The target was the protein TusB from Endozoicomonadaceae bacterium Pac_P3-11-1.

Target sequence: MNTLHIVNKPGSPLALCQRAILPDDGILFIEDGVYCIKENLDDMKNLTQEQSIYCLKTDCQARGIVTIHPHISVIDYDIFVTLSCQYDQVISWF

Starting nanobody, numbered sequentially along the chain: DVQLQESGGGLVQAGGSLRLSCAASGSLLGFIDVGWWRQAPGKEREFVARISYDGDTTLADSVKGRFTISIDSAENTLALQMNRLKPEDTAVYYCFALRARVYWGQGTQVTVSS

Here is the predicted structure of the unmutated complex.
């Protein structure tokens, strides 16, 4: 069983997600959560080598996020919908 | 459920070229990202190149201008053309594909002699 974790802002949502996330899970940054991409991902070490990491293209563009870590997949809304169906469950951290 | 198999590695002199291939058990066009990572002895795995679902390509700065990544949809293979190889390109090269999880191949050794 794997889970898609959705994080919409830095701080507590990211911190709580990090405590729950498992190696085969994915994490999707949306809204202000895309600012987590600009933070040093070393604080999320497990995410850079064992996790599928996504960010929503429109949210990144709206916030001027142009330098994106190589591990992070930039996706549109159609792919987001597809992913939500492909994972066994979805958990939002808002 | 997705199997990836690399081929094309080997020994080459510096300045030479190699072409790596990755065969997939499923259509490569169904993945969000497909690409290559490499790992040199005693080092962490490092990103080399990827093709995203929208056709966008990304290459690591260390290989830009020397490596080219492509998909042959007729053969359902992912290719990495490596030109002007340097000794620091010596590594095991891994094919990867992303769809709700990351799938890895077994790796193929590339050795660049000076």

All structures and outcomes described here were computed by structure prediction, and no binding was measured.

## Design 1: position 100

The first mutation changed alanine 100 to aspartate in the nanobody's CDR3. The alanine lay against the target's Tyr87, and its backbone hydrogen-bonded to that residue and the target's Asn2. Predicted affinity fell sharply, and the starting sequence remained the reference. The variant could not be placed reliably, perhaps because a carboxylate is costly to bury beside an aromatic ring.

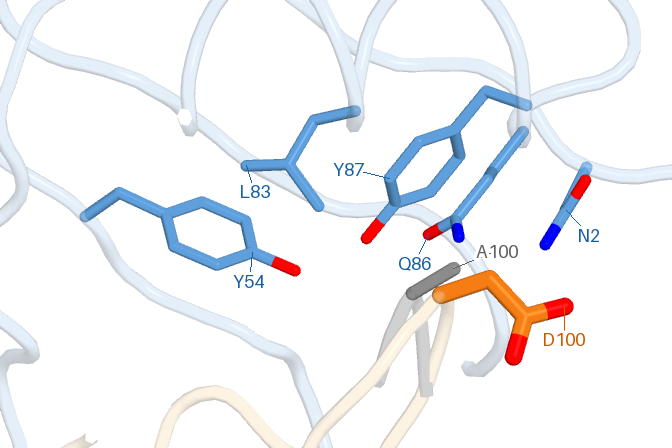
Alanine 100 to aspartate near target Asn2 and Tyr87, with the old side chain gray, the new one orange and target residues blue. Only one of the repeated predictions is pictured each time, with dashes for its possible hydrogen bonds; some don't hold up in repeat predictions, and the text doesn't count them.

## Design 2: position 100

The same small residue beside the target's Tyr87 was changed again, alanine 100 to methionine. The modelled interaction got stronger, and this design became the reference. Met100 lay against target Gln86 and Tyr87, with backbone hydrogen bonds to Ser52, Tyr54 and Tyr87, while the binder's Arg99 gained a hydrogen bond to Gln86. The long, flexible, nonpolar side chain probably filled space that alanine left empty.

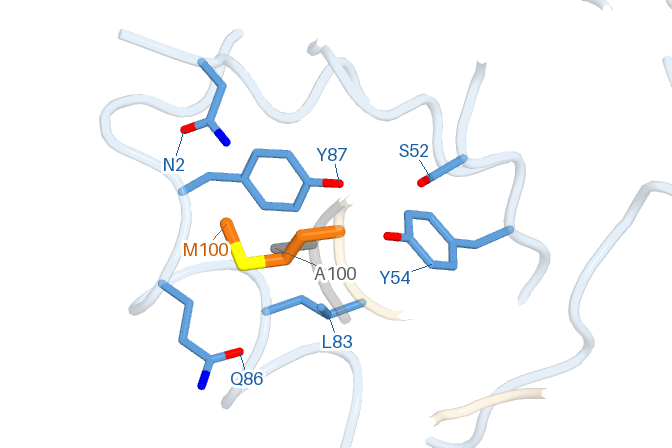
Alanine 100 to methionine, with target Ser52, Tyr54, Gln86 and Tyr87.

## Design 3: position 99

Changing arginine 99 to leucine replaced the CDR3 residue that hydrogen-bonded to Gln86, on a target helix. Predicted affinity was lower, so the reference stood. A backbone hydrogen bond to target Tyr54 now came from Leu99 instead of Met100. Leucine's side chain cannot hydrogen-bond to glutamine, which may account for the decline.

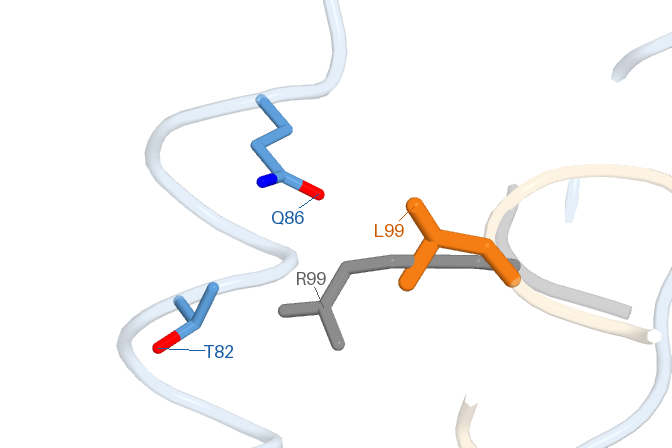
Arginine 99 to leucine, with target Thr82 and Gln86.

## Design 4: position 102

Next came valine 102 to isoleucine, at a CDR3 position that only grazed the target from Gln49 to Ser52. The modelled interaction was essentially unchanged, and the mutation was not kept. Isoleucine brushed target Thr48, Gln51 and Ser52, and the binder's Arg50 settled against Pro70. An extra methylene apparently offered little along this polar edge.

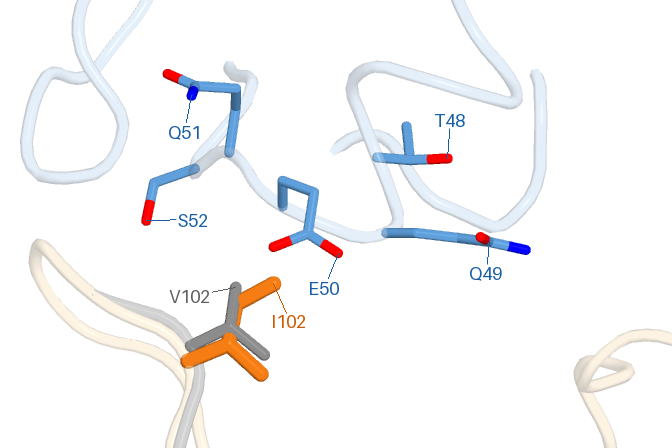
Valine 102 to isoleucine, beside target Thr48 to Ser52.

## Design 5: position 101

This design changed arginine 101 to tryptophan, at a CDR3 residue whose backbone hydrogen-bonded to the target's Ser52. The modelled interaction became much weaker, and the mutation was dropped. No dependable binding arrangement emerged. A broad, rigid ring may fit poorly among the nearby polar and acidic target residues.

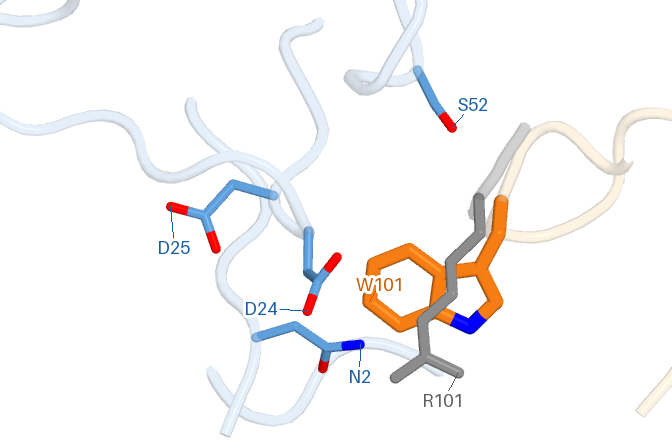
Arginine 101 to tryptophan, with target Asn2, Asp24, Asp25 and Ser52.

## Design 6: position 53

In CDR2, tyrosine 53 to phenylalanine altered a residue that rested on target Ile75, Asp76 and Ile79 and hydrogen-bonded to the Asp76 backbone. Predicted affinity was far lower, and tyrosine stayed. The complex could no longer be modelled with confidence. Since only the hydroxyl had been removed, its hydrogen bond was probably an important anchor.

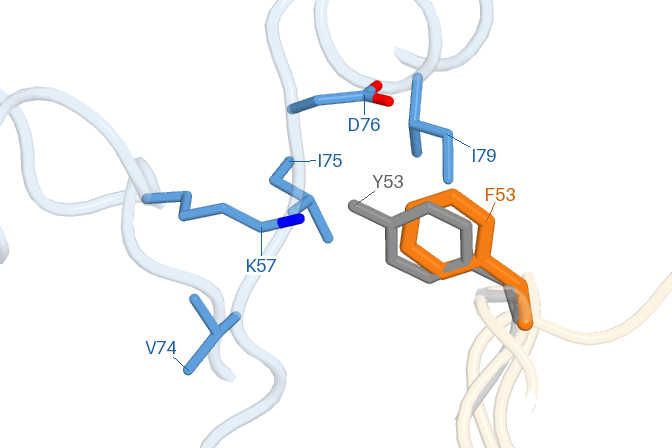
Tyrosine 53 to phenylalanine, overlaid on the reference pose near target Ile75, Asp76 and Ile79.

## Design 7: position 100

Methionine 100 to tyrosine put a ring where the binder lay against target Gln86 and Tyr87 and made backbone hydrogen bonds to Ser52, Tyr54 and Tyr87. The modelled interaction weakened, so methionine was retained. Tyr100 still touched Gln86 and Tyr87, but its backbone bonded only to Tyr87. The binder also lost the bonds from Arg99 to Gln86 and from Arg101 to Ser52, suggesting that the stiff ring displaced the loop.

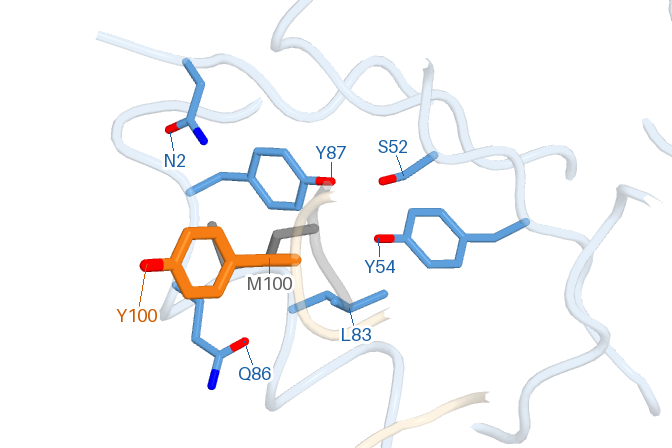
Methionine 100 to tyrosine, with target Ser52, Tyr54, Gln86 and Tyr87.

## Design 8: position 101

With arginine 101 to tyrosine, the residue whose backbone bonded to target Ser52 was varied again. A large drop in predicted affinity followed, leaving the reference in place. As with tryptophan, the binder's placement was uncertain, which pointed to aromatic bulk as a likely problem here.

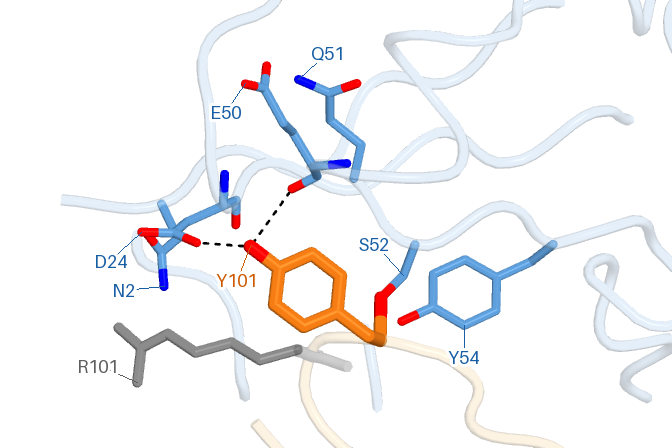
Arginine 101 to tyrosine, with target Asp24, Ser52 and Tyr54.

## Design 9: position 50

The mutation arginine 50 to methionine replaced a CDR2 residue that hydrogen-bonded to the backbone of Pro70, in a target loop. The modelled interaction was far weaker, and the design was set aside. No trustworthy complex was obtained. Methionine has much of arginine's reach but no side-chain donor for a backbone carbonyl, a plausible cause of the loss.

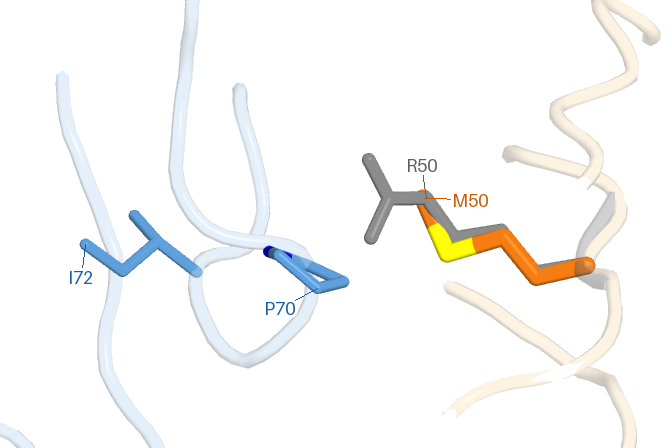
Arginine 50 to methionine, overlaid on the reference pose near target Pro70 and Ile72.

## Design 10: position 102

Valine 102 to lysine introduced a charge where the binder skimmed target Gln49 to Ser52. Predicted affinity was higher, making this the reference, with Met100 and Lys102. Lysine made only glancing contact with target Gln51, Ser52 and His71, and the binder's bonds from Arg99 to Gln86 and from Met100 to Tyr54 disappeared. These contacts did not explain the gain, although lysine may suit a polar edge better than valine or isoleucine.

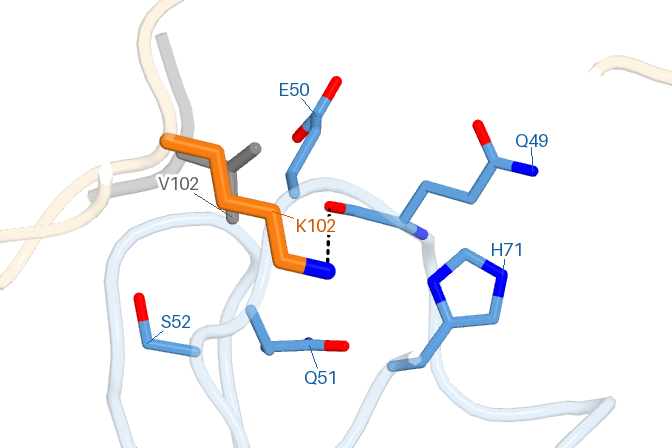
Valine 102 to lysine, with target Gln51, Ser52 and His71.

## Design 11: position 98

Leucine 98 to glycine removed a CDR3 side chain that lightly touched target Ser52, Tyr54 and Ser73. Predicted affinity hardly moved, and leucine was kept. Gly98 had no persistent contact, but the binder's Ile32 reached target Ile75, its Arg50 bonded to the Ile72 backbone, and its Arg99 backbone bonded to Tyr54. Either leucine contributed little or these adjustments compensated.

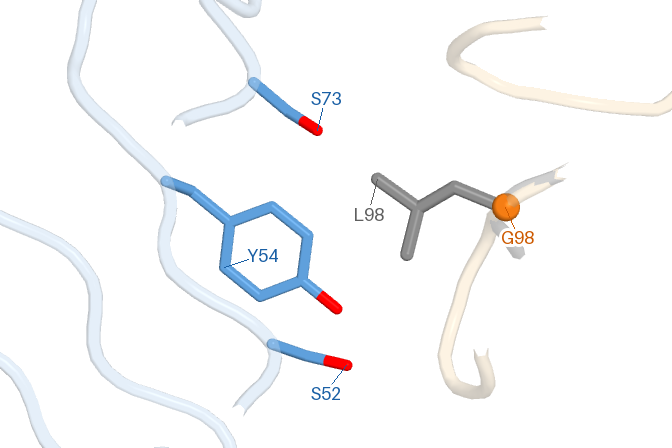
Leucine 98 to glycine, with target Ser52, Tyr54 and Ser73.

## Design 12: position 99

When arginine 99 to lysine was tried, the reference's arginine no longer held any lasting contact with the target. The modelled interaction stayed about as strong, and the reference was unchanged. Lysine was equally unengaged, though the binder's Leu98 moved against target Ser52. The two long, positive side chains seemed interchangeable here.

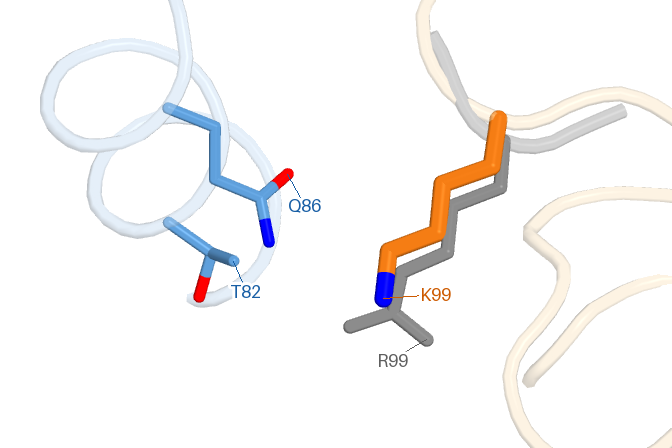
Arginine 99 to lysine, with target Thr82 and Gln86.

## Design 13: position 101

Changing arginine 101 to serine shortened a residue that now only brushed the target's Ser52. Predicted affinity was similar, so the mutation was not adopted. Serine kept that faint contact, and the binder's Arg99 gained a backbone hydrogen bond to target Tyr54. In this reference, position 101 evidently did not require a positive charge, and a small polar residue sufficed.

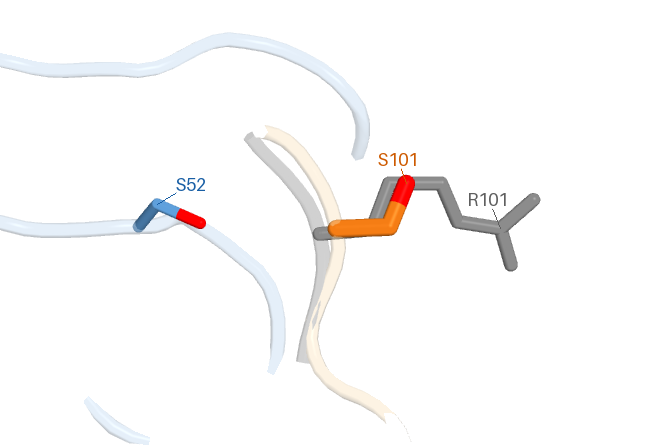
Arginine 101 to serine, beside target Ser52.

## Design 14: position 99

The mutation arginine 99 to histidine again replaced the arginine that lacked a stable target partner. The modelled interaction grew stronger, and this design became the reference. His99 lay against target Leu83 and Gln86 and hydrogen-bonded to Gln86. The binder's Met100 regained its backbone bond to Tyr54, and its Arg101 formed a salt bridge with target Asp24. A compact polar ring could probably both cover the helix surface and hydrogen-bond to it, which leucine, lysine and arginine had not done together.

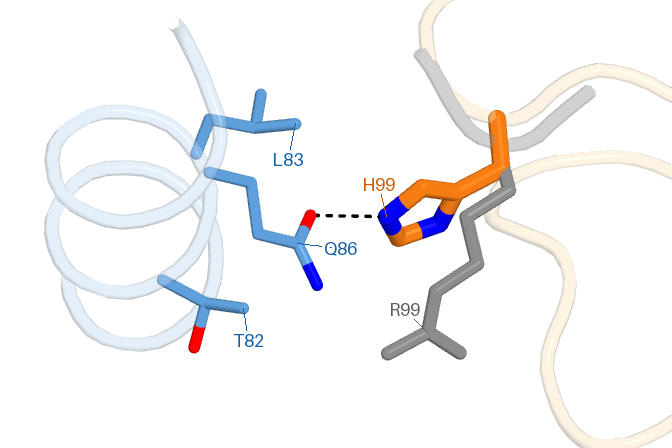
Arginine 99 to histidine, with target Thr82, Leu83 and Gln86.

## Design 15: position 53

Tyrosine 53 to arginine exchanged the ring that covered target Ile75, Asp76 and Ile79 and bonded to the Asp76 backbone. Predicted affinity went down, and tyrosine was retained. Arg53 merely grazed Ile79, while the binder's Arg50 gained a bond to the target's Ile72 backbone. Despite the nearby aspartate, no salt bridge appeared, and the flexible chain seemed a poor substitute for a flat ring.

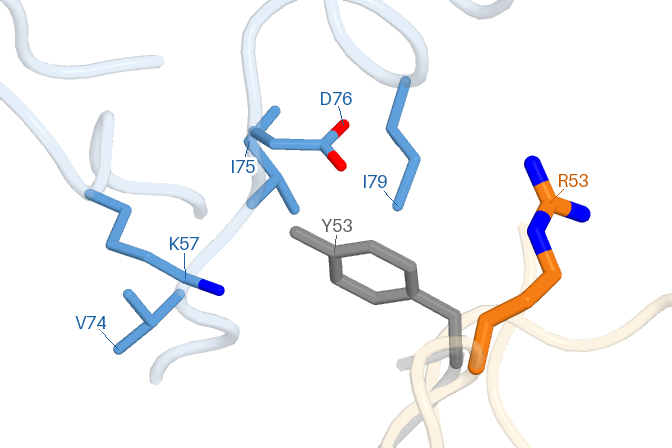
Tyrosine 53 to arginine, with target Ile75, Asp76 and Ile79.

## Design 16: position 100

The reversion methionine 100 to alanine trimmed a residue that contacted target Gln86 and Tyr87 and made backbone bonds to Ser52 and Tyr54. The modelled interaction got much weaker, so methionine stayed. Alanine touched and bonded only to Tyr87. The binder also lost the His99 hydrogen bond to Gln86 and the Arg101 salt bridge to Asp24, implying that methionine helped position its neighbours.

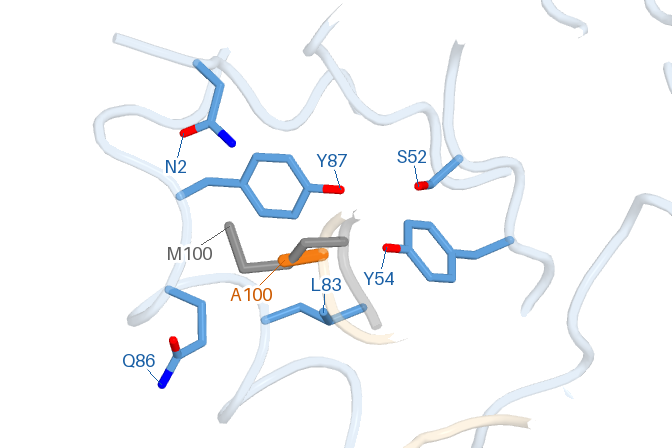
Methionine 100 to alanine, with target Ser52, Tyr54, Gln86 and Tyr87.

## Design 17: position 53

Tyrosine 53 to threonine placed a hydroxyl on a shorter side chain, where the ring had spanned target Ile75, Asp76 and Ile79 and bonded to the Asp76 backbone. Predicted affinity dropped steeply, and the reference held. Threonine contacted only Ile79, presumably because it was too short to reach the rest. Together, the variants suggested that this site needed both the ring and the hydroxyl at its tip.

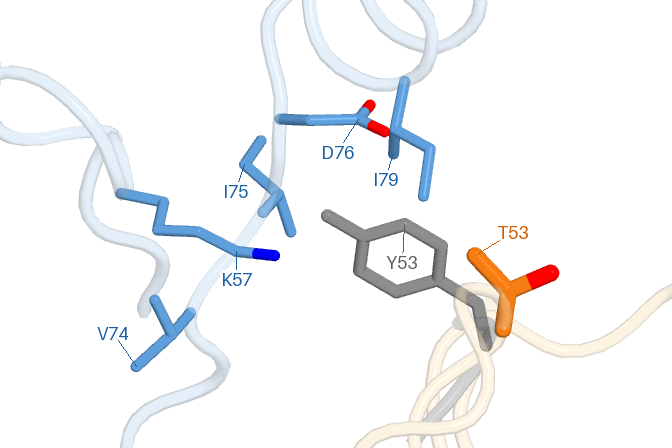
Tyrosine 53 to threonine, with target Ile75, Asp76 and Ile79.

## Design 18: position 30

In CDR1, glycine 30 to aspartate added a charge at a position with no sustained target contact. The modelled interaction showed no appreciable change, and glycine was kept. Aspartate likewise found no partner, probably because it lay too far from the target.

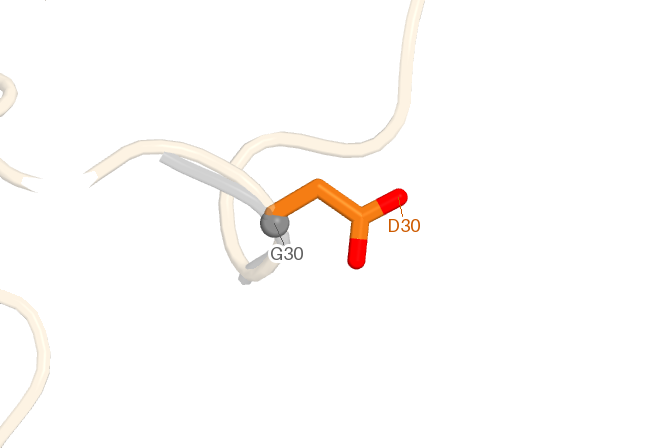
Glycine 30 to aspartate, with no target residue close enough to be shown.

## The final design

Design 14 was the best overall, combining arginine 99 to histidine, alanine 100 to methionine and valine 102 to lysine. Its interface was modelled with confidence, and its predicted affinity was far higher than that of the starting nanobody.

Final sequence: DVQLQESGGGLVQAGGSLRLSCAASGSLLGFIDVGWWRQAPGKEREFVARISYDGDTTLADSVKGRFTISIDSAENTLALQMNRLKPEDTAVYYCFALHMRKYWGQGTQVTVSS

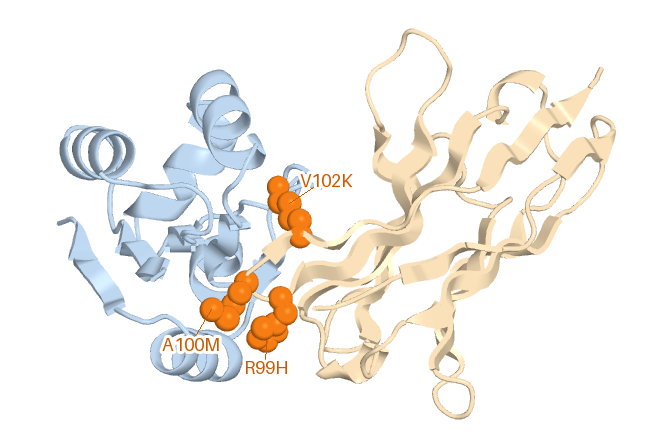
The final complex, with the target pale blue, the binder pale orange and the side chains that differ from the start as orange spheres.

The predictions favored two anchors in the binder's CDR2: Tyr53, with its ring on target Ile75 and Ile79 and a hydrogen bond to the Asp76 backbone, and Arg50, bonded to the Pro70 backbone. In CDR3 they favored a flexible nonpolar methionine at 100 against target Gln86 and Tyr87, a polar histidine ring at 99 against Leu83 and Gln86, and lysine at 102, which in the final model bonded to the target's Thr48 backbone. The binder's Arg101 paired with target Asp24, though serine had been tolerated before that bridge formed.

Other contacts were present but never tested by mutation. The binder's Ile32 lay against target Tyr54, Ile79 and Leu83, and its framework Trp37 and Phe47 covered the loop around Pro70. Its Asp33 bonded to target Ser73, and its Asp54 paired with Lys57.

The predictions disfavored every replacement tried for Tyr53, methionine at 50, leucine at 99, aromatic rings at 101, and aspartate, alanine or tyrosine at 100. The mutations tried at positions 30 and 98 made little predicted difference.